The target is a DUF2314 domain-containing protein from Alphaproteobacteria.

Target sequence: MNAAIAEAQEGFPRFKAAVAGQGGGPAIEVALVKYGFAAKTKGAEVEHVFLGDVHAKDGVLWGVVNADPVYTDEVSEGDAVMIEDARVSDWLYVIDGRGIGGFTFKLMWKTFSPLEKAAYRAQPPFLWLAHQLFD

Starting minibinder: SMYDLFVKIFKMLYPDELAGKSDEVKEKFAQATKEMVAKLNNTTDVDEMKKIKEDWAKAVDVIVAE

Computed backbone of the complex, before any changes:
């Protein structure tokens, strides 16, 4: 069951509106999209990688690959990617110090030991997400 | 990068075990951790996530014993 992915996909219009500034609210501090790339030749069908620097340009959403992929050959860290809704598996943005989204991240967070959670909280920039989503 | 962030996070759990280890051992740790995070990102099943982390911990025990 991928209920968390379904929730992220259903809510993606909210993310897109926020990134485009259509809500009239404060500026977005951080915007991330978890995006699937083909990885069939590396022992996985897909590698989900976060895109950062997510922004709207001429009505189209773009992001920048925010990791050196382990499996996929389609992209490298720093590549610009045109975002297709169907490949999105999660998203989050931060506004007024509050994280919104992170539906699959919350599942991963449930598996962290107290020591792992403490280690995560000690590392920026995700202090905001952990603080706002889980306290 | 996101993977580099998680390598930093998980290194904090093994400070003595990694201290003084060769660049090869440190790179094996980093690679194993990146692979673990990539697998976590590719599932929404919490029990599968726990298994992935258990397998990673076993691999780390072997790596840091070198």
């Amino acid at each position: 069951m991928n209920a968390a992915i379904a929730e992220a996909q259903e809510g993606f219009p909210r993310f897109k509106a926020a990134v485009a500034g259509q809500g009239g609210g404060p500026a977005i501090e951080v915007a991330l999209v978890k995006y699937g790339f083909a990885a069939k030749t590396k022992g996985a069908e897909v590698e989900h990688v976060f895109l950062g620097d997510v922004h709207a340009k001429d009505g189209v959403l773009w992001g920048v690959v925010n990791a050196d992929p382990v499996y996929t050959d389609e992209v490298s860290e720093g590549d610009a990617v045109m975002i297709e809704d169907a490949r999105v598996s999660d998203w989050l943005y931060v506004i007024d110090g509050r994280g919104i989204g992170g539906f699959t991240f919350k599942l991963m967070w449930k598996t962290f030991s107290p020591l792992e959670k403490a280690a995560y909280r000690a590392q920026p920039p995700f202090l905001w997400l952990a603080h706002q989503l889980f306290d | 990068s996101m993977y580099d962030l998680f390598v930093k996070i998980f290194k904090m759990l093994y400070p003595d075990e990694l201290a003084g280890k060769s660049d090869e051992v440190k790179e094996k740790f980093a690679q194993a951790t990146k692979e673990m995070v990539a697998k976590l990102n590719n599932t929404t099943d919490v029990d599968e996530m726990k298994k992935i982390k258990e397998d990673w911990a076993k691999a780390v025990d072997v790596i840091v014993a070198e």

All structures and binding outcomes here are computed predictions; none comes from an experiment.

We begin with Y3F/L13Y, which is predicted to bind worse than the starting design. Binder Tyr3, on helix 1, lies against the target's Ala67–Val70 loop and hydrogen-bonds to its Glu47. Phenylalanine keeps most of the packing but lacks the hydroxyl for that bond. Further along the helix, the new Tyr13 trades contact with target Leu115 for hydrogen bonds to Ser113 and Glu116, apparently too little compensation.

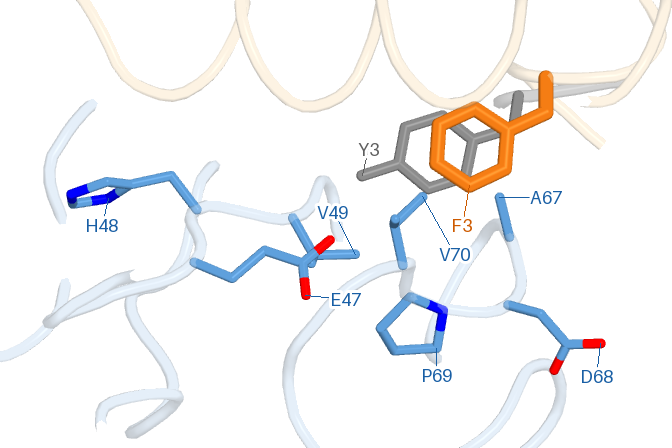
Y3F near target Glu47 and Ala67–Val70, with the old side chain gray, the new one orange and target residues blue. Only one of the repeated predictions is pictured each time, with dashes for its possible hydrogen bonds; some don't hold up in repeat predictions, and the text doesn't count them.

Back on the starting design, F10V/L13Y gives a much poorer predicted binder. Binder Phe10 rests on target Phe112 and Glu116, whereas the short valine makes no lasting contact. Since L13Y appears in both trials, the steeper drop probably comes from shrinking position 10.

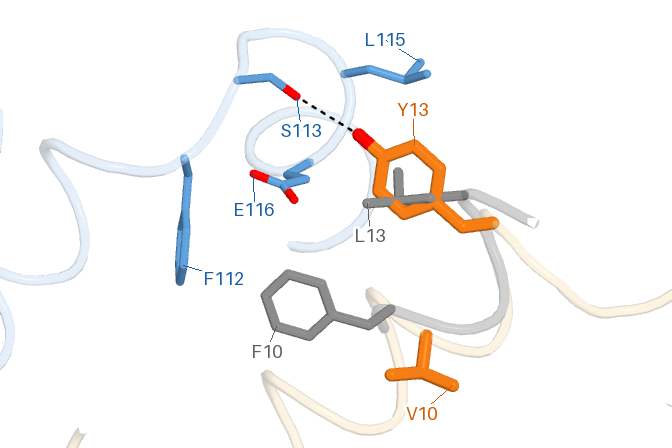
F10V and L13Y beside target Phe112, Ser113, Leu115 and Glu116.

The next trial, F10E/D61A, is predicted to bind better. Binder Glu10 gives up the aromatic packing and hydrogen-bonds to target Tyr120, which may outweigh sitting near the like charge of target Glu116. Position 61, on helix 3, has no stable target contact before or after, though we cannot exclude a contribution from it. This becomes the parent sequence, on which we build until something beats it.

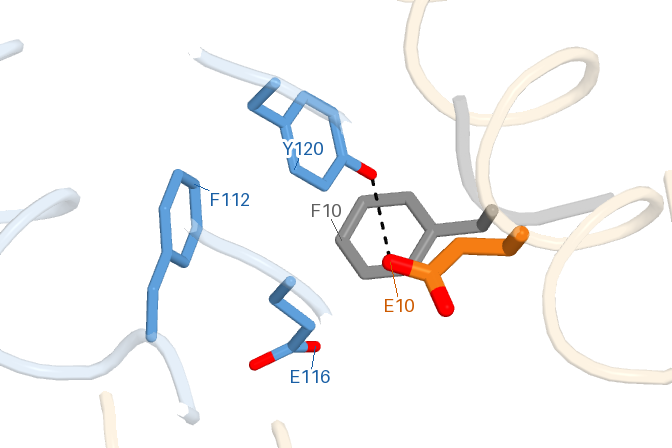
F10E among target Phe112, Glu116 and Tyr120.

M2N/K8F is predicted to be severely damaging. Binder Met2 nestles among target Phe50, Phe105 and Met108, while asparagine only grazes Val64 and Asn66. Binder Lys8 hardly reaches the target, but phenylalanine there engages Tyr120, Gln123 and Phe126, and the binder shifts. Plausibly, one hydrophobic anchor is lost and a competing one appears.

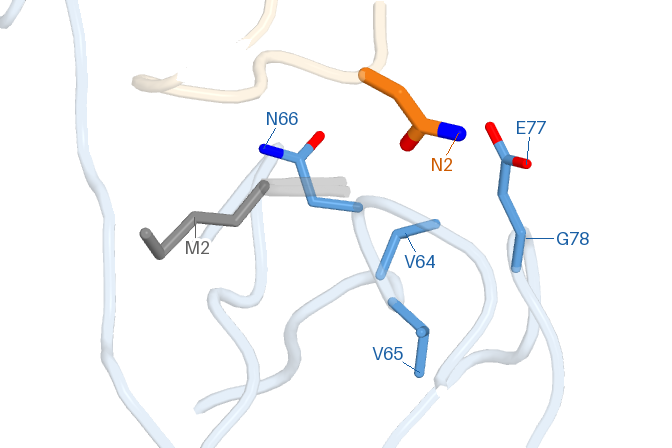
M2N near target Val64, Asn66 and Glu77, with the old binder laid onto the new pose.

With F6Y/E10S, predicted binding is far worse. Binder Phe6 sits in an aromatic cluster of target Phe112, Tyr120 and Phe126. Tyrosine instead hydrogen-bonds to target Glu116, serine at 10 loses the bond to Tyr120, and the pose moves. The added hydroxyl may suit the cluster poorly, or serine may be too short.

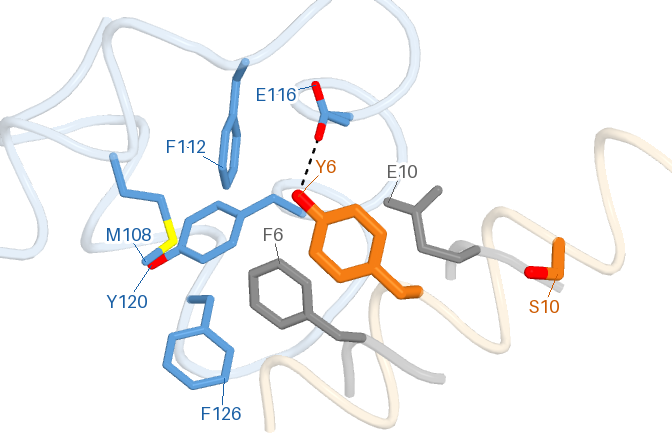
F6Y and E10S with target Phe112, Glu116, Tyr120 and Phe126.

Now take S1A/K53D, a much poorer predicted binder. In the parent sequence, Ser1 touches target Ala67, and Lys53, on helix 3, hydrogen-bonds to the backbone and side chain of target Thr111 and forms a salt bridge with Glu116. The variant cannot be placed reliably, but we would expect aspartate to turn that attraction into repulsion.

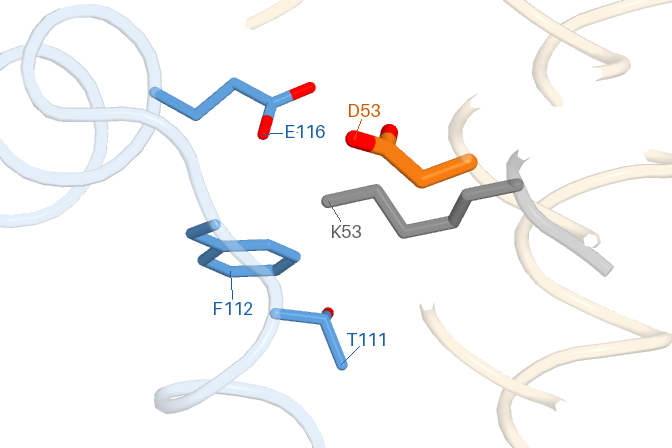
K53D beside target Thr111, Phe112 and Glu116.

M49H/K53I is also predicted to bind far worse, and its placement is uncertain. Binder Met49 normally lies across target Leu107, Met108 and Thr111, a largely nonpolar surface that may disfavor histidine. Isoleucine, meanwhile, can make none of the polar bonds of binder Lys53. Either mutation could be responsible.

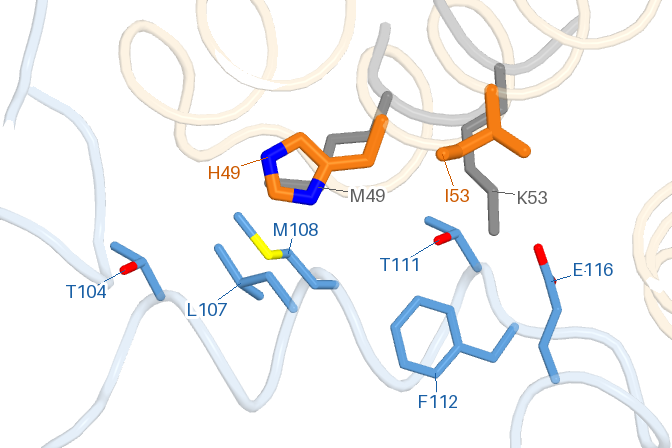
M49H and K53I laid onto the earlier pose, near target Leu107, Met108, Thr111 and Glu116.

For K8E/K53F, the prediction is again heavy damage. No trustworthy pose emerges, so we reason from the old contacts. Binder Lys8 only brushes target Gln123, which makes losing Lys53 the likelier cause, especially as these three trials all remove its positive charge.

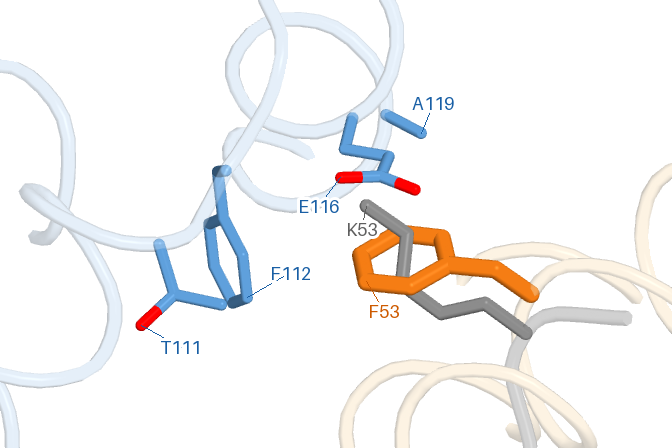
K53F with target Thr111, Phe112, Glu116 and Ala119.

V37A/A61D is predicted to bind worse than the parent sequence. Neither binder position holds a steady contact with the target, so contacts do not explain this. The trial undoes D61A, hinting that alanine is useful there, but the mutation on helix 2 could equally be the cause.

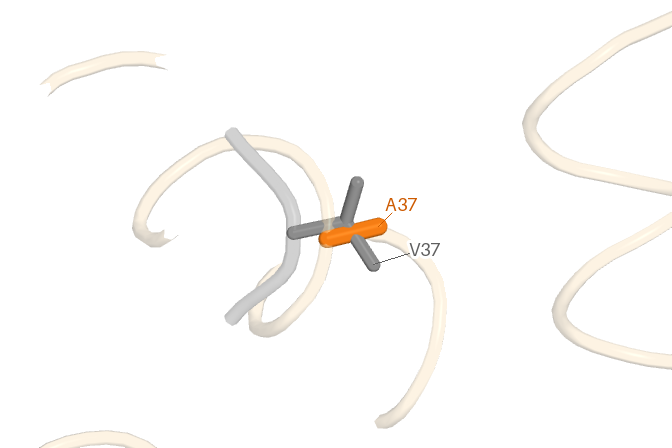
V37A, with no target residue close enough to draw.

The pair L5R/E10K yields a far poorer predicted binder, with no dependable pose. Binder Leu5 fits against target Tyr120, Gln123 and Phe126, where arginine would bring a charge into mostly nonpolar packing. Lysine at 10 reverses a charge and could not accept a hydrogen bond from target Tyr120 as glutamate can.

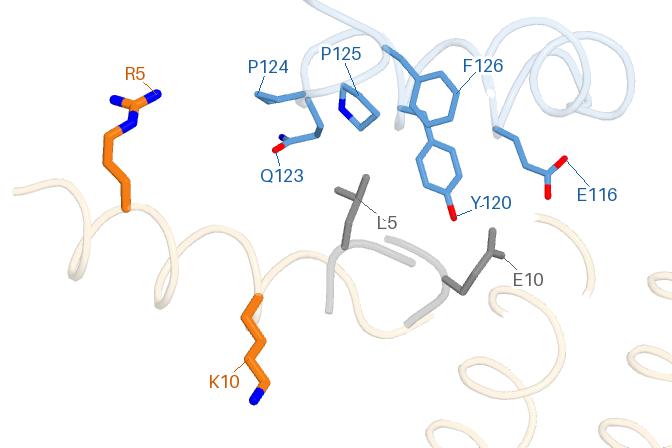
L5R and E10K laid onto the earlier pose, near target Glu116, Tyr120, Gln123 and Phe126.

M2L/I9K is predicted to be very damaging. Leucine at 2 leaves methionine's site for target Phe112, Tyr120 and Phe126. Binder Ile9 lies against target Ala119 and Tyr120, but lysine ends up by Asn66 and Glu77. Helix 1 thus changes partners, perhaps because a charge is hard to bury at 9, or because branched leucine fits differently from flexible methionine.

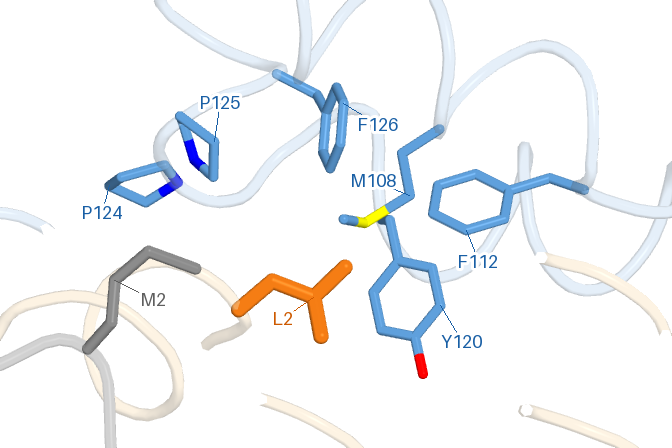
M2L near target Phe112, Tyr120 and Phe126, with the old binder laid onto the new pose.

K11M/P15R is predicted to be advantageous. Neither helix 1 position makes lasting contact with the target, before or after, so the contacts offer no explanation. Replacing proline might steady the helix, but that is conjecture, and the mutations are not tested separately. Both join the parent sequence.

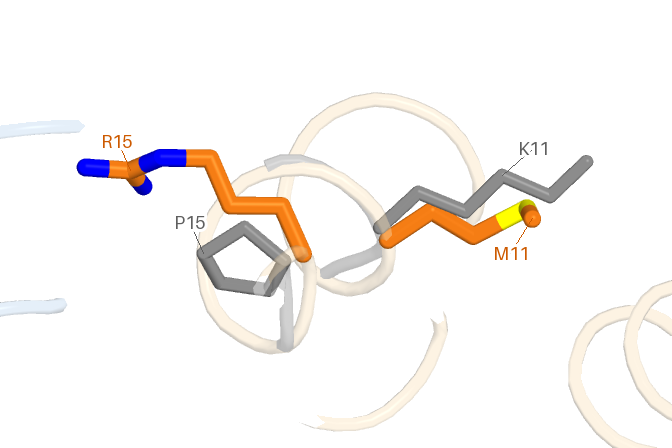
K11M and P15R, with no target residue close enough to draw.

K53R/E66Q leaves predicted binding about the same. Arginine preserves the salt bridge to target Glu116 and a hydrogen bond to Thr111, while binder position 66 stays out of the interface. This supports the idea that 53 needs a long, positive side chain. The parent sequence stays as it is.

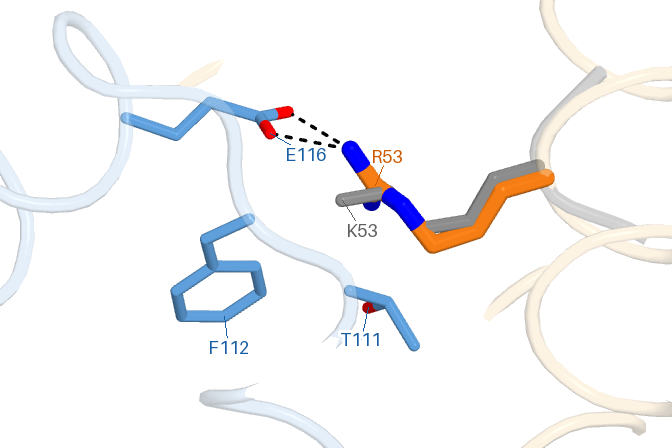
K53R beside target Thr111, Phe112 and Glu116.

K8M/A38V is predicted to be tolerated, without gain, and is not carried forward. Methionine at 8 settles against target Gln123, and valine at 38, on helix 2, adds target Glu47 and Val70 to alanine's contact with Tyr71. More contact, then, need not mean better predicted binding.

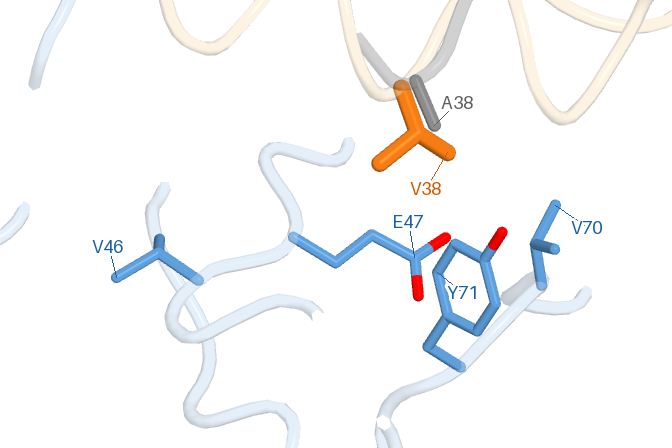
A38V near target Val46, Glu47, Val70 and Tyr71.

F6Q/M12F makes a poorer predicted binder. Glutamine at 6 hydrogen-bonds to target Tyr120 and touches Phe126 but loses Phe112, and binder Met2 slips away from target Phe105 and Met108. Phenylalanine at 12 finds no steady partner, where methionine only skimmed target Ala119. The missing ring at 6 seems the likelier cause.

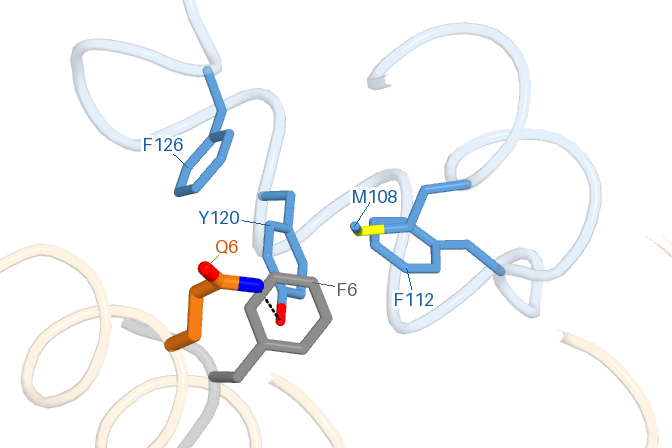
F6Q among target Met108, Phe112, Tyr120 and Phe126.

I9V/E10Q is predicted to bind about as well as the parent sequence, which we keep. Valine retains contact with target Tyr120 but lets go of Ala119 and Gln123. Glutamine maintains the hydrogen bond to Tyr120 and replaces the charge repulsion with a hydrogen bond to Glu116. A loss and a gain may cancel, or both mutations may be neutral.

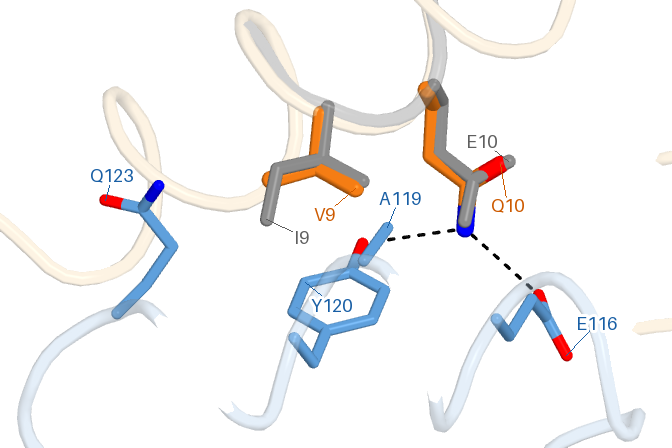
I9V and E10Q with target Glu116, Ala119, Tyr120 and Gln123.

The best design overall carries F10E/K11M/P15R/D61A. It is predicted to bind far better than the start, with a confidently modelled interface.

Final sequence: SMYDLFVKIEMMLYRDELAGKSDEVKEKFAQATKEMVAKLNNTTDVDEMKKIKEDWAKAVAVIVAE

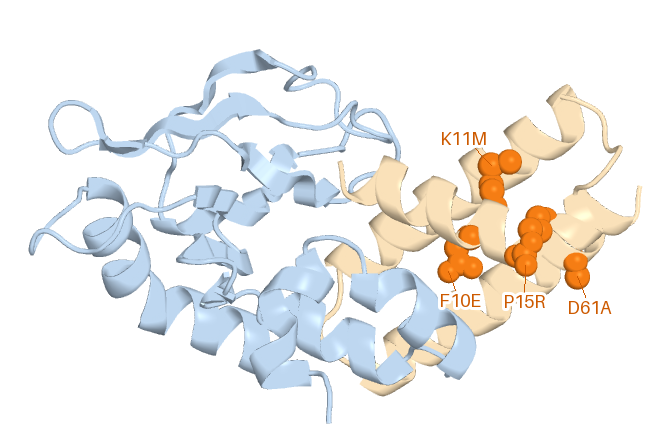
The final complex, with the target pale blue, the binder pale orange and side chains that differ from the start as orange spheres.

So what does this target want? Because mutations come in pairs, preferences at single positions are inferences. The predictions favor a hydrophobic face on binder helix 1, with Met2 against target Phe50, Phe105 and Met108, and binder Leu5, Phe6 and Ile9 around target Tyr120. They favor tyrosine at binder position 3, bonded to target Glu47, and glutamate or glutamine at 10, long enough to hydrogen-bond to target Tyr120. On helix 3, they favor Met49 against target Leu107 and Met108, and lysine or arginine at 53 to engage target Thr111 and Glu116. Away from the interface, binder Met11, Arg15 and Ala61 accompany the predicted gains.

The predictions argue against polar or charged replacements at binder positions 2, 5, 6, 9 and 49, against a short or positive side chain at 10, and, most consistently, against removing the positive charge at 53.